# Reading a Nanobody Interface with an Ester Cyclase

The target is an ester cyclase from Actinomycetes, possibly a single domain of the full protein.

Target sequence: MARLVRAGELEVSGEDQAEAATYFDTEKFRFHGADGFESDFAGLTAYFASVREAFDDRAIRRGIVVAEDDHLACQTWIEGTFAREFTQSPVGPLPPNGKRVVFDLINIFRFDDRGRLVEEWVRNDSRSLLRQLGAEGS

The site is mostly helical, comprising target A2, R3, V5, R6, E9, E19, T22 and Y23, with M1, D16 and R114 in loops. The binder is a 114-residue nanobody, numbered sequentially rather than by an antibody scheme.

Starting sequence: QVQLVESGGGLVQAEGSLRLSCLVSGDIGSDYILGWYRQAPGKQREFVARIDDDGSTDYADSVRGRFTISKDNSKKTLYLQMGSLQPEDTAVYYCRLFQGRSYWGQGTQVTVSS

The two are predicted to dock like this:
Amino acid sequence: MARLVRAGELEVSGEDQAEAATYFDTEKFRFHGADGFESDFAGLTAYFASVREAFDDRAIRRGIVVAEDDHLACQTWIEGTFAREFTQSPVGPLPPNGKRVVFDLINIFRFDDRGRLVEEWVRNDSRSLLRQLGAEGS
Amino acid sequence: QVQLVESGGGLVQAEGSLRLSCLVSGDIGSDYILGWYRQAPGKQREFVARIDDDGSTDYADSVRGRFTISKDNSKKTLYLQMGSLQPEDTAVYYCRLFQGRSYWGQGTQVTVSS
């Protein structure tokens, strides 16, 4: 659990990216995001870079955690103030609206025998997220 | 309340060795990460090495093979054995405990002369 929490903090903050990479099998890692987004480690890194570019005062916290074998599922909230263009939003580039946005997520993680992250699935309420980003109703 | 105190820094010649210690006061239980970080003048603090509560380790590429992180649970002490030191390793070295949040030591200076 500490590895997962630390890895998430580093991705959201952008600090110590060399450390962040040590929590993953960066060659095998696969990410299965909401709305058909699929990537490897480099793609996930780029996505978090776009989040850091768009949002100020970023934070991450976890809620309920359920674990079985090499899988862990948890509630996750990533928050930030939408202050600059979000180039990798679910609908492409979006202008900022200055509002506090919450990414309300359910994650499933898979670990290898050495405890490194090798696969992740993320789901969210895309309608709620788009409303918060100011992209609803078009 | 958790406190971390580094020691063992100093001046050493290139290709020399040095061992840093970090005393971790307080009960920290399980599910944690201990680490060493360093900050050279004019640079951002950077990751050096980490060790988890189960003993798993990892290192920045710049120190892999030269530095060894370890811990002694009975003495509540984190160690960094630094070998083959180069002038580029000159920095203030910090220990850190991560357990829901980060707790930092005050740092110890390591200076490597040629």

All structures and outcomes here come from computation, not from experiment.

## 1. S56T

Q: How does S56T change affinity for the target?

A: It is predicted to leave it about unchanged. In CDR2, serine and threonine both hydrogen-bond to target R3. The hydroxyl survives, and the added methyl seems to offer nothing. We keep the starting design.

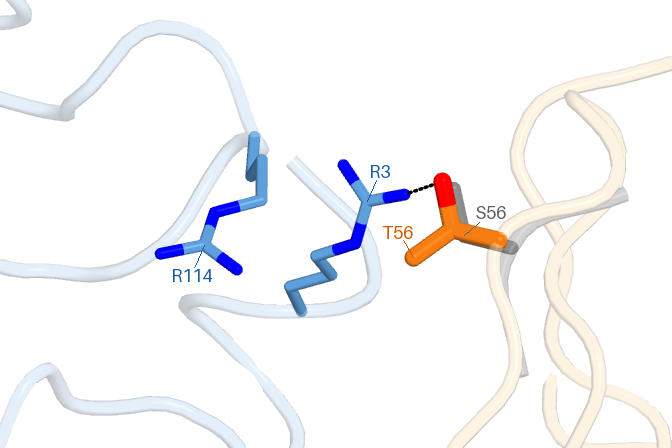
S56T beside target R3 and R114, with the old side chain gray, the new one orange and target residues blue. In every panel, a dashed line is a polar contact in that particular model; the description keeps to bonds found in a majority of the models.

## 2. F98I

Q: True or false: F98I makes the nanobody a weaker binder.

A: True, it is predicted to be far weaker. F98 in CDR3 lies against target V5, R6 and E9, whereas the isoleucine variant cannot be placed reliably. Hydrophobicity alone apparently does not suffice here.

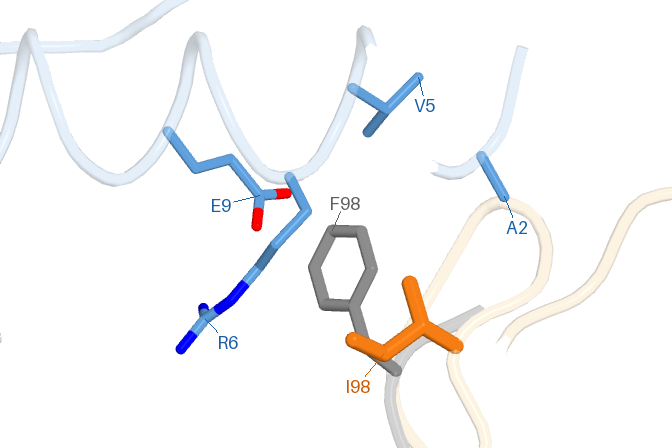
F98I with target A2, V5, R6 and E9.

## 3. R50Y

Q: Is the R50Y variant a stronger binder than the running best?

A: No, its computed binding is much weaker. R50 in CDR2 hydrogen-bonds to the side chain and backbone of target T22 and rests against Y23, though its charge lies near target R3. Tyrosine keeps only the Y23 contact, and binder D54 and S56 lose their bonds to R3. The long, rigid side chain may fit this polar spot poorly.

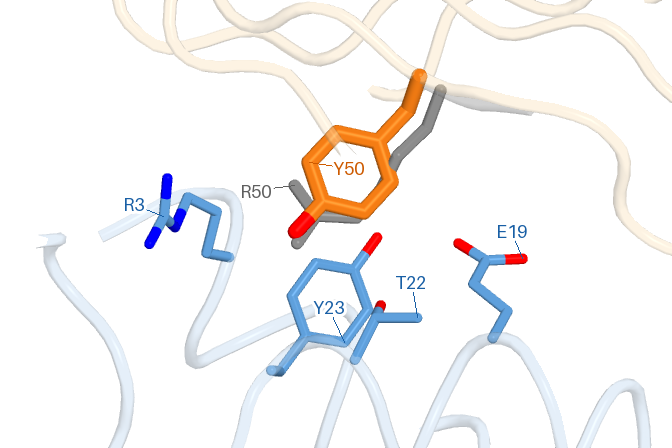
R50Y with target R3, E19, T22 and Y23.

## 4. D52E

Q: What does D52E do to affinity?

A: It lowers the predicted affinity. Either acid at this CDR2 position touches target R3 and forms a salt bridge with it. With glutamate, binder R50 is no longer near R3 and binder R96 meets target R6, but binder S56 loses its hydrogen bond to R3. The extra length may disturb the arrangement around that arginine.

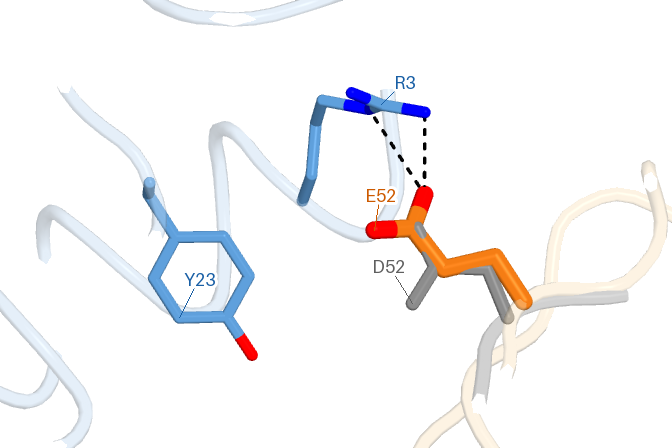
D52E with target R3 and Y23.

## 5. F98T

Q: True or false: F98T weakens binding.

A: True, the modelled binding is weaker. Threonine still meets target V5 and R6 but not E9, which now hydrogen-bonds to binder S102. Binder R96 gains contact with R6, while binder D31, I33 and D52 lose packing against target A2, R6 and R3, respectively. Threonine and isoleucine both branch next to the backbone, a shape that may not suit this position.

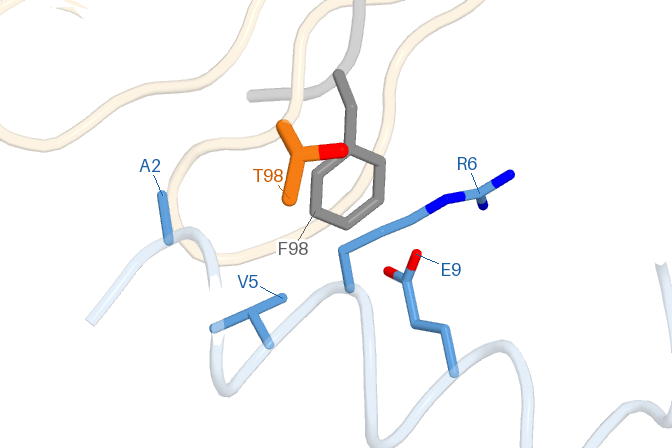
F98T with target A2, V5, R6 and E9.

## 6. R50H

Q: Does the R50H variant bind more strongly than the running best?

A: Yes, it is predicted to bind more strongly. Histidine retains hydrogen bonding to the side chain of target T22 and contact with Y23. Being mostly neutral, it also removes the positive charge near target R3. Tyrosine removes that charge too but loses T22, so the advantage may lie in combining neutrality with a compact hydrogen-bonding ring.

The gain comes despite losing the bond to the T22 backbone, binder Y37's hydrogen bond to target R6, and binder D52's packing and D54's salt bridge with R3. R50H is carried forward as the running best.

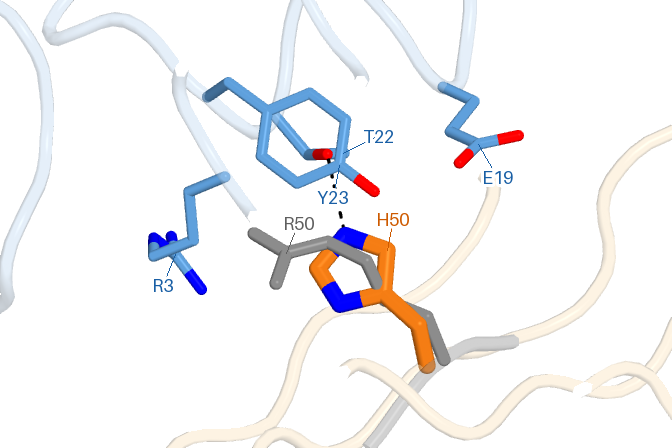
R50H with target R3, E19, T22 and Y23.

## 7. S102Q

Q: How does S102Q affect affinity?

A: The computed affinity hardly moves. This CDR3 position only grazes target R6 with either side chain, so the longer, still polar glutamine seems to find no new partner. Serine stays.

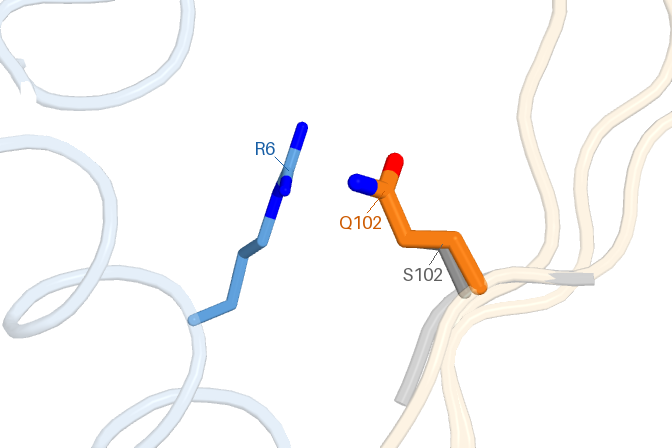
S102Q with target R6.

## 8. Y32R

Q: True or false: Y32R gives a weaker binder.

A: True, and the predicted loss is large. Y32 in CDR1 merely brushes target A2, yet the arginine variant has no dependable placement. So faint a contact does not explain the result. The ring may support its own loop, or added positive charge may be unwelcome near target R3 and R6.

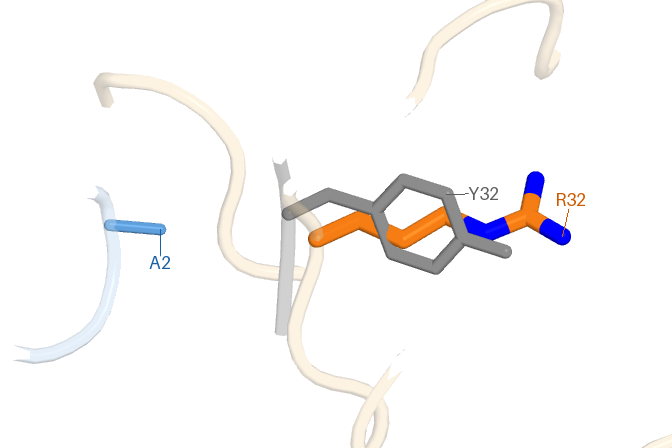
Y32R with target A2.

## 9. F98D

Q: Is the F98D variant stronger than the running best?

A: No, its predicted binding is equivalent. Aspartate gives up the ring's packing against target V5, R6 and E9 and only skims A2 and R6. Binder R96 also loses its salt bridge to target E19. With H50 in the binder, these contacts appear dispensable. The mutation is not kept.

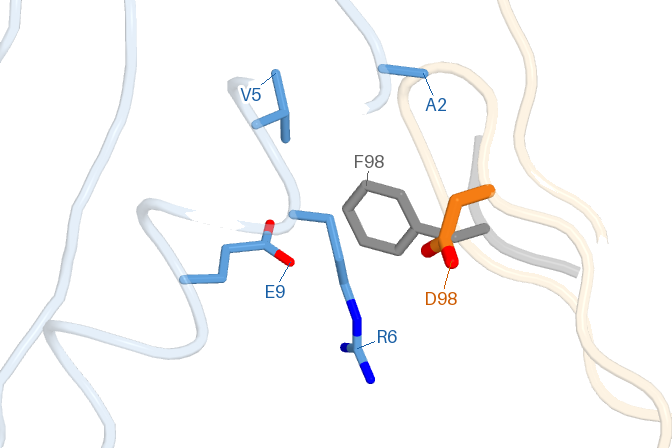
F98D with target A2, V5, R6 and E9.

## 10. I33L

Q: How does I33L change affinity?

A: Little change is expected. In CDR1, both isomers nestle against target A2, R3, R6 and Y23, suggesting that either hydrophobic shape fits. The backbone of binder T57 gains a hydrogen bond to target R114, and binder D58 a salt bridge to target R3, without evident benefit. Isoleucine stays.

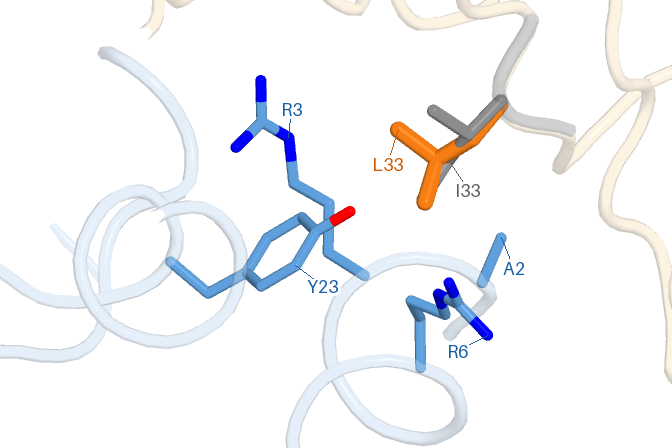
I33L with target A2, R3, R6 and Y23.

## 11. D58A

Q: True or false: D58A weakens binding.

A: False; the modelled binding barely shifts. Alanine at this CDR2 position sits against target T22 as aspartate does, so the contact seems not to need a carboxylate. The running best is unchanged.

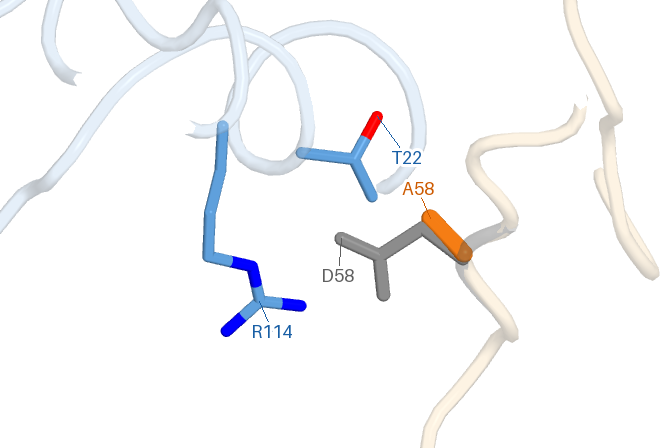
D58A with target T22 and R114.

## 12. R96I

Q: Is the R96I variant a stronger binder than the running best?

A: No, it is predicted to be far weaker. R96 in CDR3 forms a salt bridge with target E19, despite lying near the like charge of target R6. With isoleucine, no convincing complex emerges. Since F98D loses that bridge harmlessly, arginine's reach or its support of the loop may matter as well.

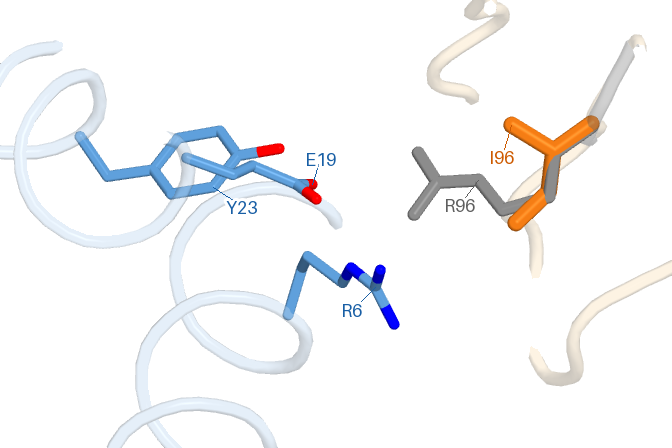
R96I, laid onto the earlier design's pose, with target R6, E19 and Y23.

## 13. F98Q

Q: What happens to affinity with F98Q?

A: It is computed to stay about the same. Glutamine keeps contact with target R6 but releases V5 and E9. Binder D31 and I33 lose packing against target A2 and R6, and the bridge from binder R96 to target E19 goes. Again the ring looks optional, but the mutation is not adopted.

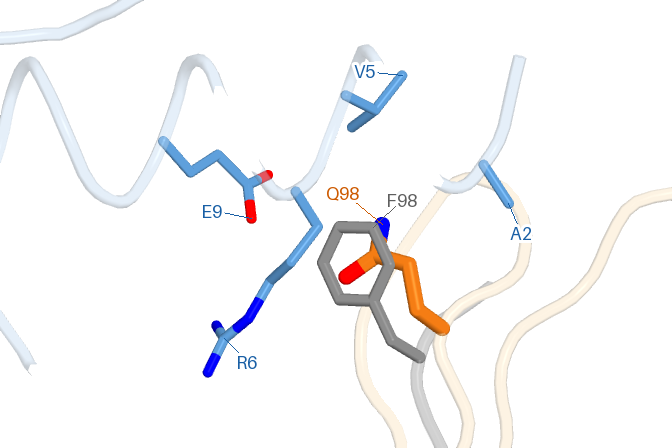
F98Q with target A2, V5, R6 and E9.

## 14. D58H

Q: True or false: D58H makes a weaker binder.

A: True, predicted binding weakens. Histidine touches target T22 just as aspartate and alanine do, so the contacts do not explain the drop. Because alanine is tolerated, ring bulk is a likelier cause than loss of the acid.

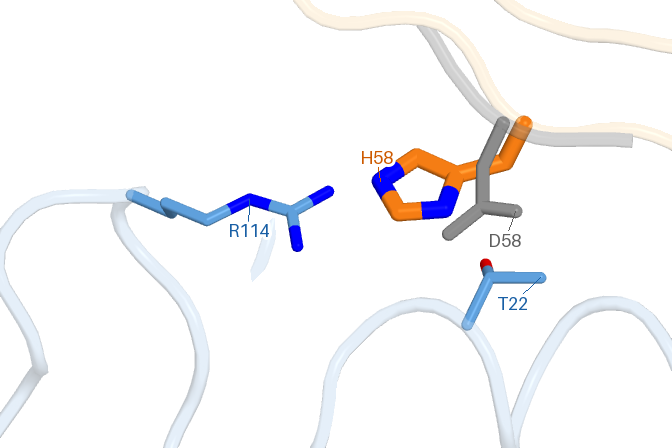
D58H with target T22 and R114.

## 15. F98G

Q: Does the F98G variant bind more strongly than the running best?

A: Yes, its predicted binding is stronger. Glycine abandons the packing against target V5, R6 and E9 and scarcely reaches A2. Binder D31 also loses packing against target A2, and binder I33 against target R3 and R6.

These losses cannot account for a gain. Perhaps glycine's flexibility lets CDR3 settle more comfortably, which would fit the poor showing of the restrictive isoleucine and threonine, although those variants lack R50H. The running best is now R50H/F98G.

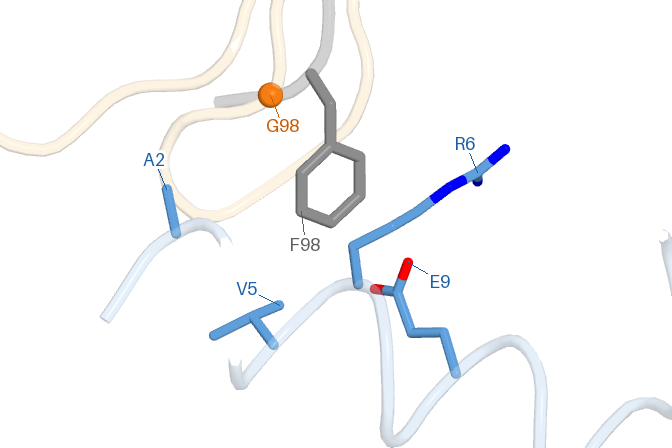
F98G with target A2, V5, R6 and E9.

## 16. S102L

Q: How does S102L change affinity?

A: It sharply lowers the predicted affinity. Serine lightly touches target R6 and E9, while the leucine variant finds no trustworthy binding position. A greasy side chain may suit these charged neighbours less well than serine or glutamine. The glutamine variant predates F98G, however, so the comparison is imperfect.

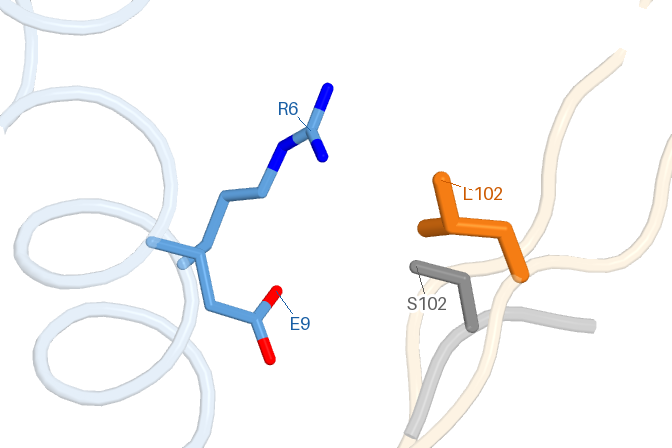
S102L with target R6 and E9.

## 17. G100I

Q: True or false: G100I weakens binding.

A: False; the computed binding is much the same. G100 in CDR3 grazes target V5, and isoleucine adds only a glancing contact with target E9. The position seems too peripheral for the added bulk to matter. Glycine stays.

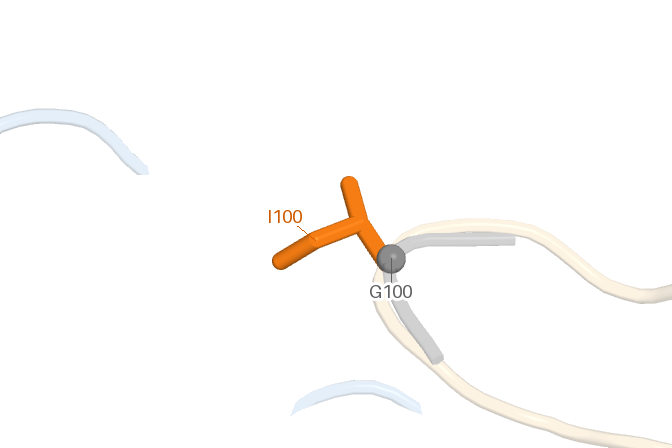
G100I, with no target residue close enough to be drawn.

## The resulting design

The overall best is R50H/F98G, predicted to bind better than the start, with moderate confidence in its modelled interface.

Final sequence: QVQLVESGGGLVQAEGSLRLSCLVSGDIGSDYILGWYRQAPGKQREFVAHIDDDGSTDYADSVRGRFTISKDNSKKTLYLQMGSLQPEDTAVYYCRLGQGRSYWGQGTQVTVSS

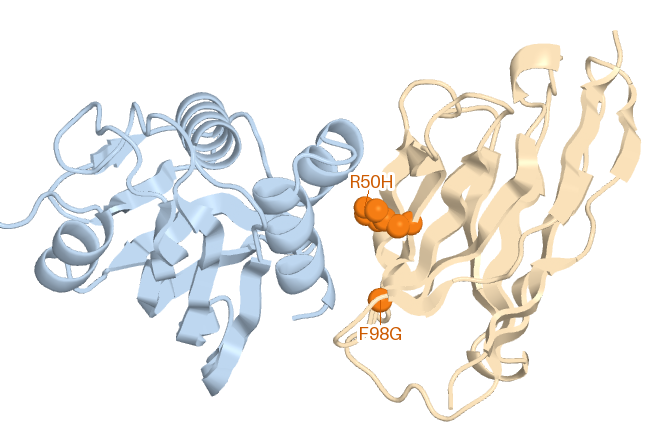
The whole final complex, with the target pale blue, the binder pale orange and the R50H/F98G changes as orange spheres.

## What this target wants from a binder

In the final model, binder D31 hydrogen-bonds to the backbone of target M1 and A2, and binder D52 pairs with target R3. Binder I33 and H50 rest against target Y23, while binder H50 and D58 engage target T22. The framework contributes too: Y37 hydrogen-bonds to target E19, and F47 covers target E19 and T22 while its backbone bonds to target D16. Binder D31, Y37 and F47 are never varied, so their preferences remain untested.

In the binder's CDR2, the predictions favor a compact, mostly neutral hydrogen-bonding residue at 50, the shorter acid at 52 and a small residue at 58. Serine or threonine serves at 56. In CDR1, they favor keeping Y32 and accept isoleucine or leucine at 33. In CDR3, they favor glycine at 98, a polar residue at 102 and arginine at 96, even though R96 finally lies against target R6 without its bridge to E19.

They argue against arginine at binder position 32, tyrosine at 50, glutamate at 52, histidine at 58, isoleucine at 96, isoleucine or threonine at 98, and leucine at 102. More contact is not in itself favored, since both retained mutations give up contacts while improving predicted binding.